# Exploring a minibinder interface with PRTRC system protein B

Target, PRTRC system protein B from Betaproteobacteria: MDGDLLLWWVPPAKRHIVFRAPELGAPERGEVVPHPGLVFAASSRVWKVWAVKGRSRPALQTPLFQSPYFNVWEGGDICRGNVQVPEGTATEKIDAWNAAFLGSFFTHPNSQGKLVRYRGGAYPFWRDMLDGKFKKFPERVLIDAKTTLGKLLGMGAQDDD

Starting minibinder, 63 residues: MEKLSPEEAKLYDKYGIKMSAEELKEKYGVDPSNKEVVAIMVENGKLYAVLRDEDGNYYKYEL

In silico complex, binder last:
């Protein structure tokens, strides 16, 4: 495990999200939409996010799902672009880390149609979300990351040498 | 074991990972005794358990 890793959970909630993607509305479109529960990992070298199902605090056995967001690769890596991230990995930095990701401009999906399980892929999904068609995040669209929170923590702690 | 201010404890309670007392004992050899396990957290590359005693005081314990 890197000596500066911070890992945390945020519960599902409605949050403002802004896209800069012409297919969703030019020059940008932002709305308050439902979001899933999320698990983040951050360090000087790492910035990753996964989704979790349900409203309960995740445990080590909790399955992780691929992030449904633009700007995030299949392995969970957040594309930084020009985003300024906080310095440090103490718990008091979590709110700043959350603001850095959730306050980003979302520009493009990381891969074709594999971002969510939805007819037509990521653009129709996020268009429907921005149009207010869902009162809760539709967790059925989440793609299994084929790991758990405990495996994520153990892999970092055991594999670093 | 470090005693936490209420402000610090709120962050762990808000953002932390769930772990049962049984799991804490079996995986890490830490017996919470009469304290409640509030959460675990990875912070600065280390794993911590956050416990709450009967009087409402919070403690951080490195695992």
């Amino acid at each position: 495990m890197d000596g500066d890793l911070l890992l945390w959970w945020v519960p599902p909630a409605k949050r403002h999200i802004v896209f800069r993607a012409p297919e969703l509305g030019a020059p940008e479109r932002g709305e308050v939409v439902p979001h899933p529960g999320l698990v983040f990992a951050a360090s000087s070298r790492v910035w990753k996010v996964w989704a979790v199902k349900g409203r309960s605090r995740p445990a080590l056995q909790t399955p992780l799902f691929q992030s449904p967001y633009f700007n995030v690769w299949e392995g969970g890596d957040i594309c930084r672009g020009n985003v300024q991230v906080p310095e440090g990995t103490a718990t008091e930095k979590i709110d700043a880390w959350n603001a850095a990701f959730l306050g980003s401009f979302f520009t493009h999906p990381n891969s074709q149609g594999k971002l969510v399980r939805y007819r037509g892929g990521a653009y129709p999904f996020w268009r429907d979300m921005l149009d207010g068609k869902f009162k809760k995040f539709p967790e059925r669209v989440l793609i299994d990351a084929k790991t758990t929170l405990g495996k994520l923590l153990g892999m970092g702690a055991q594999d670093d040498d | 074991m470090e005693k936490l201010s209420p402000e610090e404890a709120k962050l762990y309670d808000k953002y932390g990972i769930k772990m049962s007392a049984e799991e804490l004992k079996e995986k890490y050899g830490v017996d919470p005794s009469n304290k409640e396990v509030v959460a675990i957290m990875v912070e600065n590359g280390k794993l911590y358990a956050v416990l709450r005693d009967e009087d409402g005081n919070y403690y951080k314990y490195e695992l």

The site comprised the target's N-terminal loop and strand (M1 to V10), a loop from R57 to Q61, and helical patches around T91 to N98 and L149 to M155. The binder's first helix lay against the T91 patch, its next loop followed target R57 to L60, and its first strand ran alongside target L5 to L7.

All structures and binding effects described here were computed, and none was measured experimentally. Each candidate was made from the best design so far and compared with it.

## 1. Y15D

Y15D made the modelled interaction far weaker and was dropped. In the binder's first helix, Y15 had rested against target W8, V10, I94 and D95, hydrogen bonding to D95 and, backbone to backbone, to W9. With aspartate, the binder could not be placed confidently. A short acid probably could not cover this largely hydrophobic patch, and may have been repelled by D95.

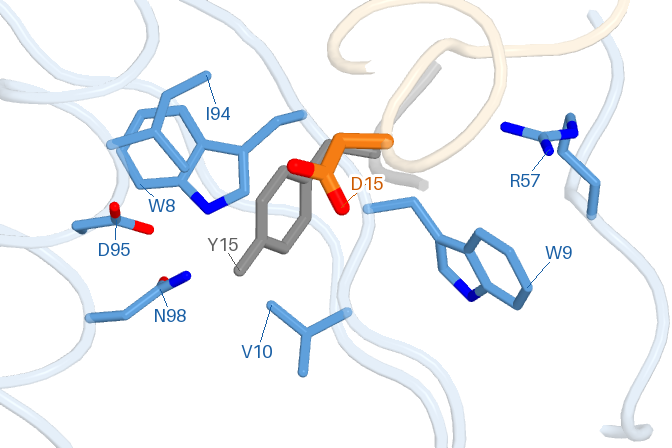
Binder Y15D near target W8, V10, I94 and D95, with the old side chain gray, the new one orange and target residues blue. Only one of the repeated predictions is pictured each time, with dashes for its possible hydrogen bonds; some don't hold up in repeat predictions, and the text doesn't count them.

## 2. K18D

K18D came out ahead in the prediction and was carried forward. Both versions of this binder loop residue touched target R57 and A59 and formed a backbone hydrogen bond with P58. Replacing a positive charge with a negative one near R57 plausibly helped, although no salt bridge appeared. Elsewhere, binder E43 lost contact with target A90, and binder N44 lost its hydrogen bond to target T89.

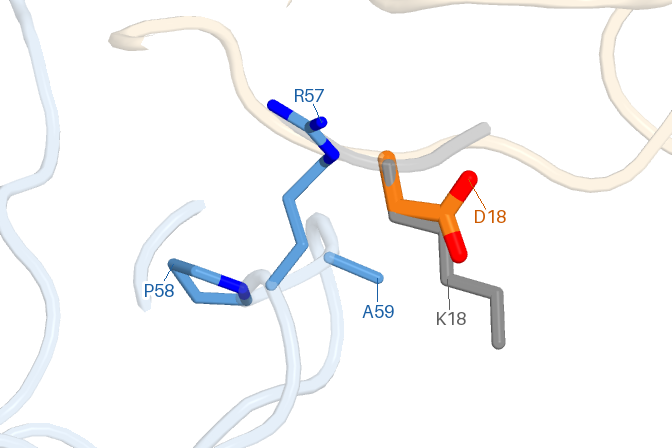
Binder K18D beside target R57, P58 and A59.

## 3. I17R + E23S

With I17R + E23S, the predicted interaction became much weaker, and neither substitution was kept. Binder loop residue I17 had nestled against target P58 and L149, while E23, in the binder's second helix, only grazed target L60 and Q61. No reliable arrangement of the complex emerged. Putting a charge into a hydrophobic contact was the likelier cause, though I17R was not tested alone.

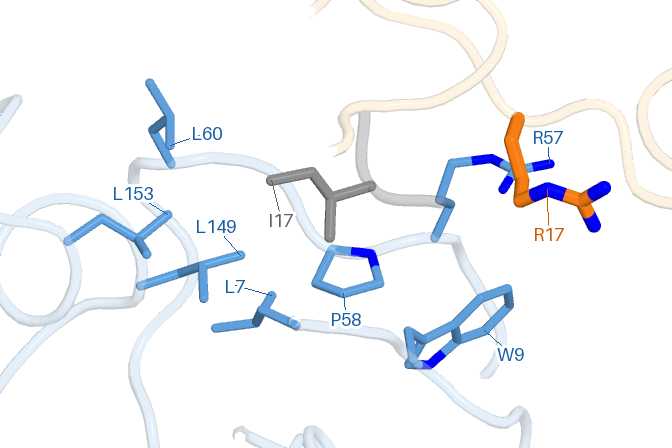
Binder I17R, overlaid on the earlier design's pose, near target L7, P58, L149 and L153.

## 4. K14F + L47H

K14F + L47H fell far behind in the prediction and was discarded. In the binder's first helix, K14 had skimmed target W9, R57 and D95, whereas F14 reached P11. On the binder's second strand, H47 touched target M155 as leucine had. However, target T91 lost its contact with binder Y12 and its hydrogen bonds with binder E43. Those losses, or a polar histidine against methionine, may have outweighed the new contact.

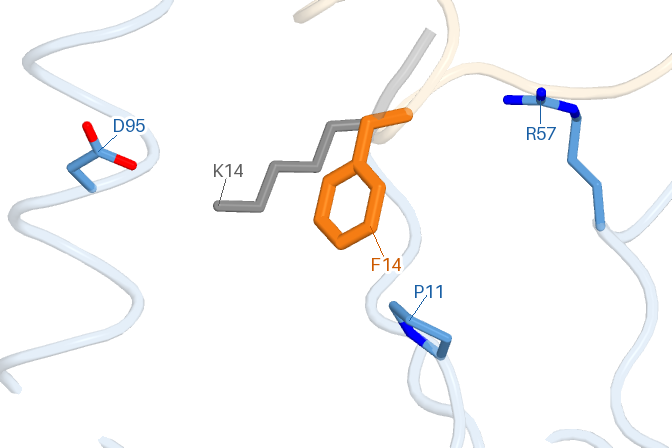
Binder K14F with target P11, R57 and D95.

## 5. D13V + Y28F

The modelled interaction grew stronger with D13V + Y28F, and both joined K18D in the best design so far. Position 13, in the binder's first helix, gave up a salt bridge to target R57 but kept its backbone hydrogen bond to that residue. In the second helix, binder Y28 had brushed target L60 and M155, and F28 made no lasting contact. Binder V42 also lost contact with target L5. These contacts did not explain the gain, but the salt bridge was evidently dispensable.

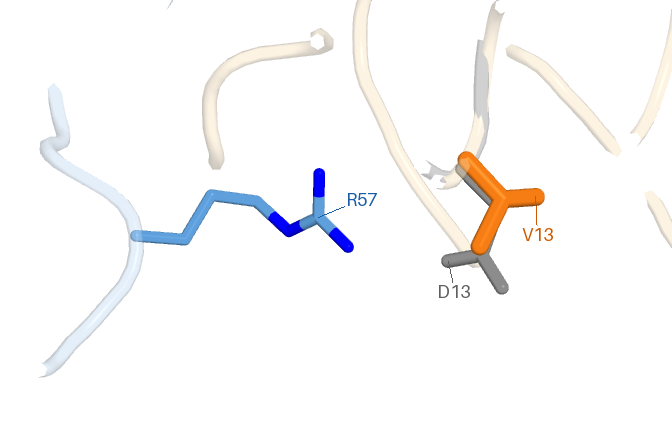
Binder D13V next to target R57.

## 6. L11P + E23L

L11P + E23L left the predicted interaction essentially unchanged and was not adopted. In the binder's first helix, P11 touched target T91 where leucine had touched E92, and binder L23 stayed at the fringe of target L60. Binder E43 lost its hydrogen bonds to target T91 but also its closeness to the like-charged E92. Binder I17, M41 and V42 gained contacts with target L7, I94 and L5, respectively. Proline usually strains a helix, so gains and losses may have cancelled.

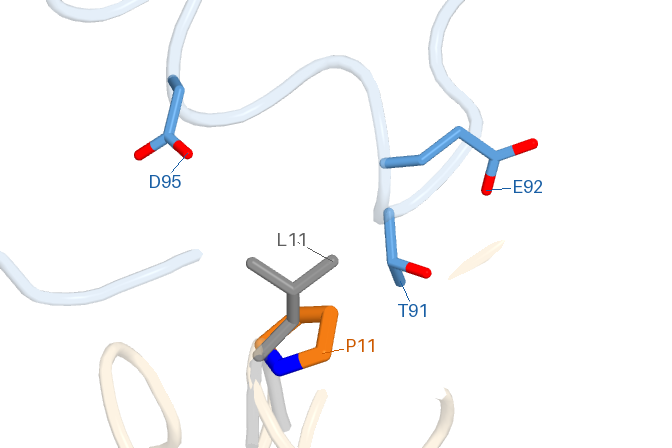
Binder L11P near target T91, E92 and D95.

## 7. D18K + L47M

D18K + L47M came out about level in the prediction, so the binder retained D18 and L47. The restored lysine made the same contacts with target R57, P58 and A59, and binder M47 reached target M155, which L47 no longer touched consistently. Since K18D alone had helped, methionine may have offset its reversal, or the charge may have mattered less in this design.

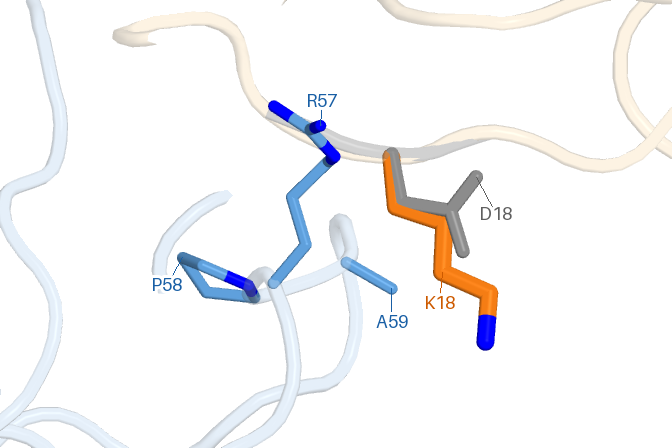
Binder D18K alongside target R57, P58 and A59.

## 8. S5T

S5T made no appreciable difference to the modelled interaction and was left out. Neither serine nor threonine at this binder loop position held a contact with the target, consistent with a conservative change outside the interface.

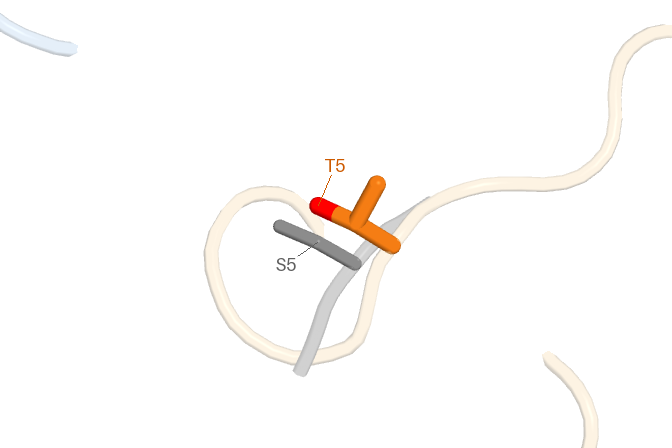
Binder S5T, with no target residue near enough to draw.

## 9. G16S + D18L

The candidate G16S + D18L finished far behind in the prediction and was set aside. In the binder loop, G16 had hydrogen bonded through its backbone to target R57, and D18 had lain along target R57 to A59. The variant's placement was uncertain. Glycine permits backbone angles that serine disfavors, so the loop may have been distorted, but leucine also removed a negative charge near R57. The effects could not be separated.

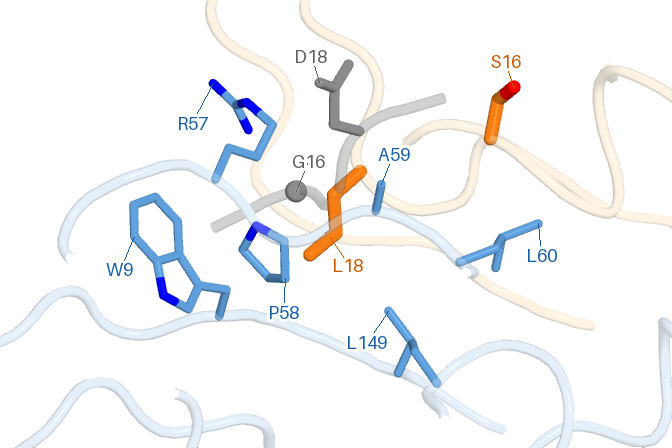
Binder G16S + D18L near target W9, R57, P58 and A59.

## 10. Y15I + G45E

Y15I + G45E greatly weakened the modelled interaction, and both were dropped. Binder Y15 had covered the patch around target W8 and I94, while G45, in the turn after the binder's first strand, shared a backbone hydrogen bond with target L5. No trustworthy pose was found. Isoleucine lacks tyrosine's reach and hydroxyl, and glutamate may have strained the turn, so either could have been responsible.

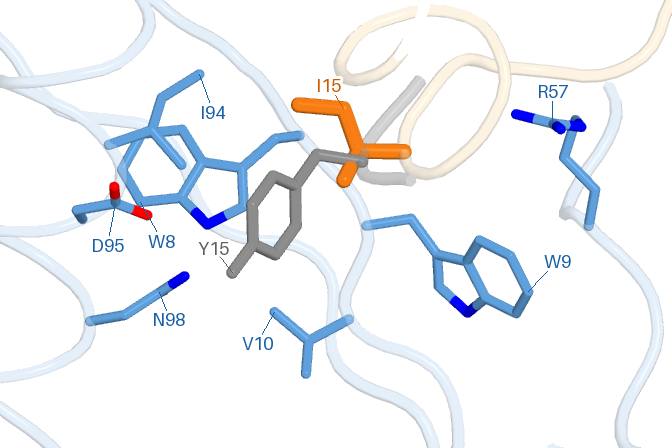
Binder Y15I among target W8, V10, I94 and D95.

## 11. E23S + E43R

The predicted interaction held roughly steady with E23S + E43R, which was not carried forward. On the binder's first strand, E43 had contacted target L6, A90 and T91, hydrogen bonding to T91 while sitting near the acidic E92. Arginine kept only a hydrogen bond to T91, and binder M41 gained contact with that residue. Relief of repulsion may have balanced the lost packing. Binder S23 hardly reached target L60, and its tolerance here pointed to I17R as the problem in candidate 3.

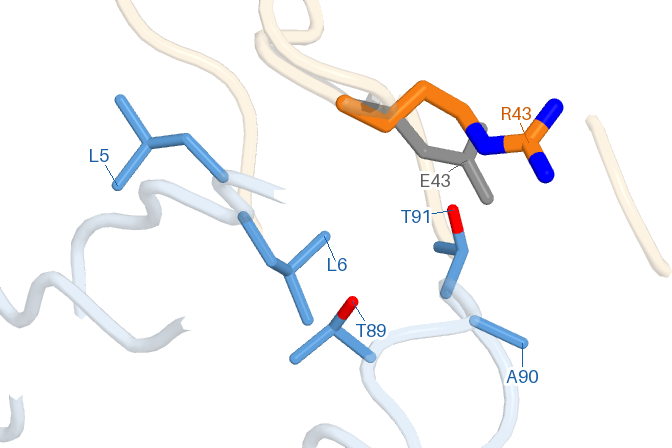
Binder E43R with target L6, A90 and T91.

## 12. L11F + Y15V

L11F + Y15V came out far behind in the prediction and was rejected. Binder F11 met target T91 and I94 in place of E92. Binder V15 still touched target W8 and I94 and kept the backbone bond to W9, but lost V10 and all contact with D95. New contacts from binder K27 to target M155 and binder V42 to target L5 did not compensate. Alongside the earlier replacements, this suggested that a small hydrophobic residue could not stand in for Y15, although F11 may have contributed.

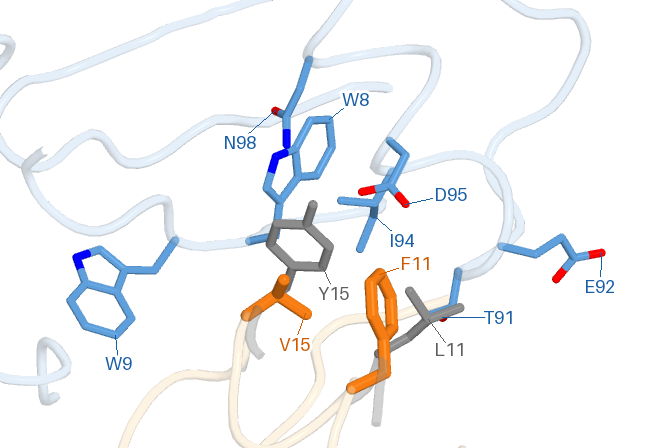
Binder L11F + Y15V near target W8, T91, I94 and D95.

## 13. M19Q + E23Q

A much weaker modelled interaction followed M19Q + E23Q, so neither was retained. Binder loop residue Q19 lay against target L60 as methionine had, binder Q23 only skirted target Q61, and binder V42 regained target L5. The contacts alone did not account for the drop. Because position 23 had tolerated other changes, the likelier cause was a polar amide replacing methionine against leucine.

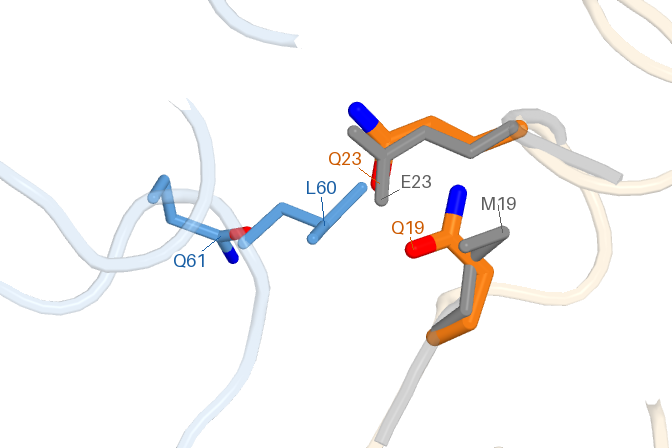
Binder M19Q + E23Q beside target L60 and Q61.

## 14. V13Y + L47Y

V13Y + L47Y weakened the predicted interaction, leaving the best design so far in place. Binder Y13 preserved the backbone hydrogen bond to target R57. Binder Y47 gained contacts with target L153 and M155 and a hydrogen bond to the L153 backbone, while binder V42 again met target L5. The added contacts did not explain the decline, though either bulky ring might have been costly to accommodate.

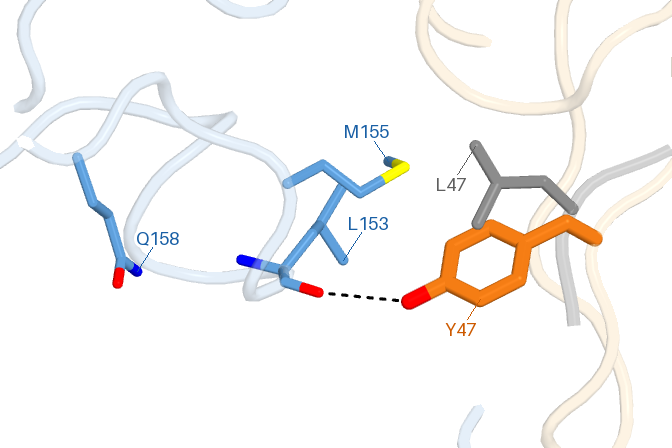
Binder L47Y near target L153, M155 and Q158.

## 15. Y12R + S33G

Y12R + S33G moved ahead in the prediction and became the best design so far. In the binder's first helix, R12 leaned on target T91 as tyrosine had, while binder loop position 33 had no stable target contact before or after. Binder E23 and M41 gained contacts with target L60 and T91, respectively. Binder E43 lost its contact with target L6, its bond to the T91 backbone and its proximity to E92. Arginine may have suited the acidic surroundings of E92, but neither substitution was isolated.

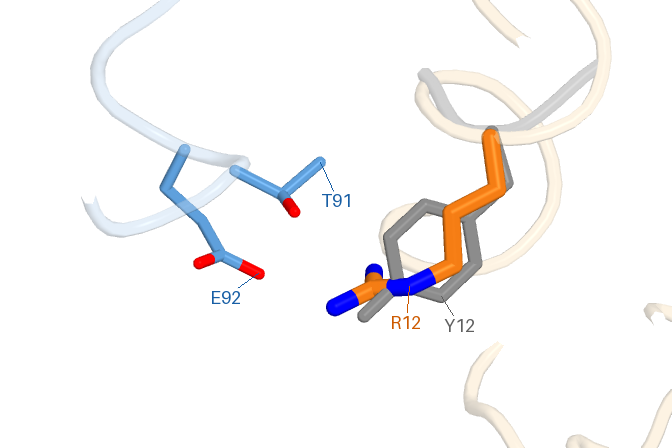
Binder Y12R beside target T91 and E92.

## 16. L11H + M41Y

With L11H + M41Y, the modelled interaction got weaker, and the pair was not kept. Binder H11 still touched target E92 and added contact with T91, including a hydrogen bond to its backbone. On the binder's first strand, Y41 scarcely reached T91, where methionine had rested. Binder E43 regained its bond to the T91 backbone but again approached target E92, and binder E23 lost its packing against target L60. Poorer packing and renewed repulsion may have outweighed the added hydrogen bonds.

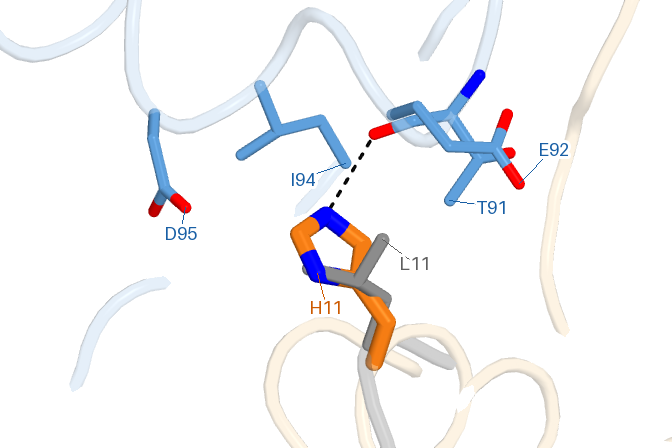
Binder L11H with target T91, E92, I94 and D95.

## The resulting design

Candidate 15 was the overall best, carrying Y12R + D13V + K18D + Y28F + S33G. It came out far ahead of the starting design in the prediction, with a confidently modelled interface in which binder F28 now touched target M155.

Final sequence: MEKLSPEEAKLRVKYGIDMSAEELKEKFGVDPGNKEVVAIMVENGKLYAVLRDEDGNYYKYEL

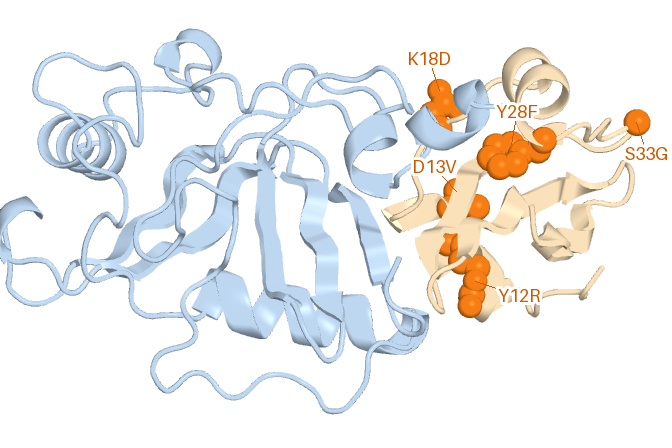
The whole final complex, with the target pale blue, the binder pale orange and side chains that differ from the start as orange spheres.

## What this target wants from a binder

The predictions most clearly favored tyrosine at binder position 15, covering target W8, V10 and I94 and hydrogen bonding to D95. Paired substitutions also supported keeping binder G16 and hydrophobic residues at 17, against target P58 and L149, and at 19, against target L60. Binder V42, N44 and G45 supplied backbone hydrogen bonds to target L7 and L5, although V42 and N44 were never varied.

Around this core, the predictions favored aspartate at binder position 18 near target R57 and, less certainly, arginine at 12 near target T91 and E92. Binder V13 and F28 were favored as a pair, while positions 5, 23 and 43 tolerated some change.

The predictions argued against shrinking binder Y15. With the caution owed to paired changes, they also disfavored polar residues at 17 or 19, replacing G16 or G45, and ring-bearing side chains at 11, 41 or 47. Extra contacts or hydrogen bonds did not reliably strengthen the modelled interaction.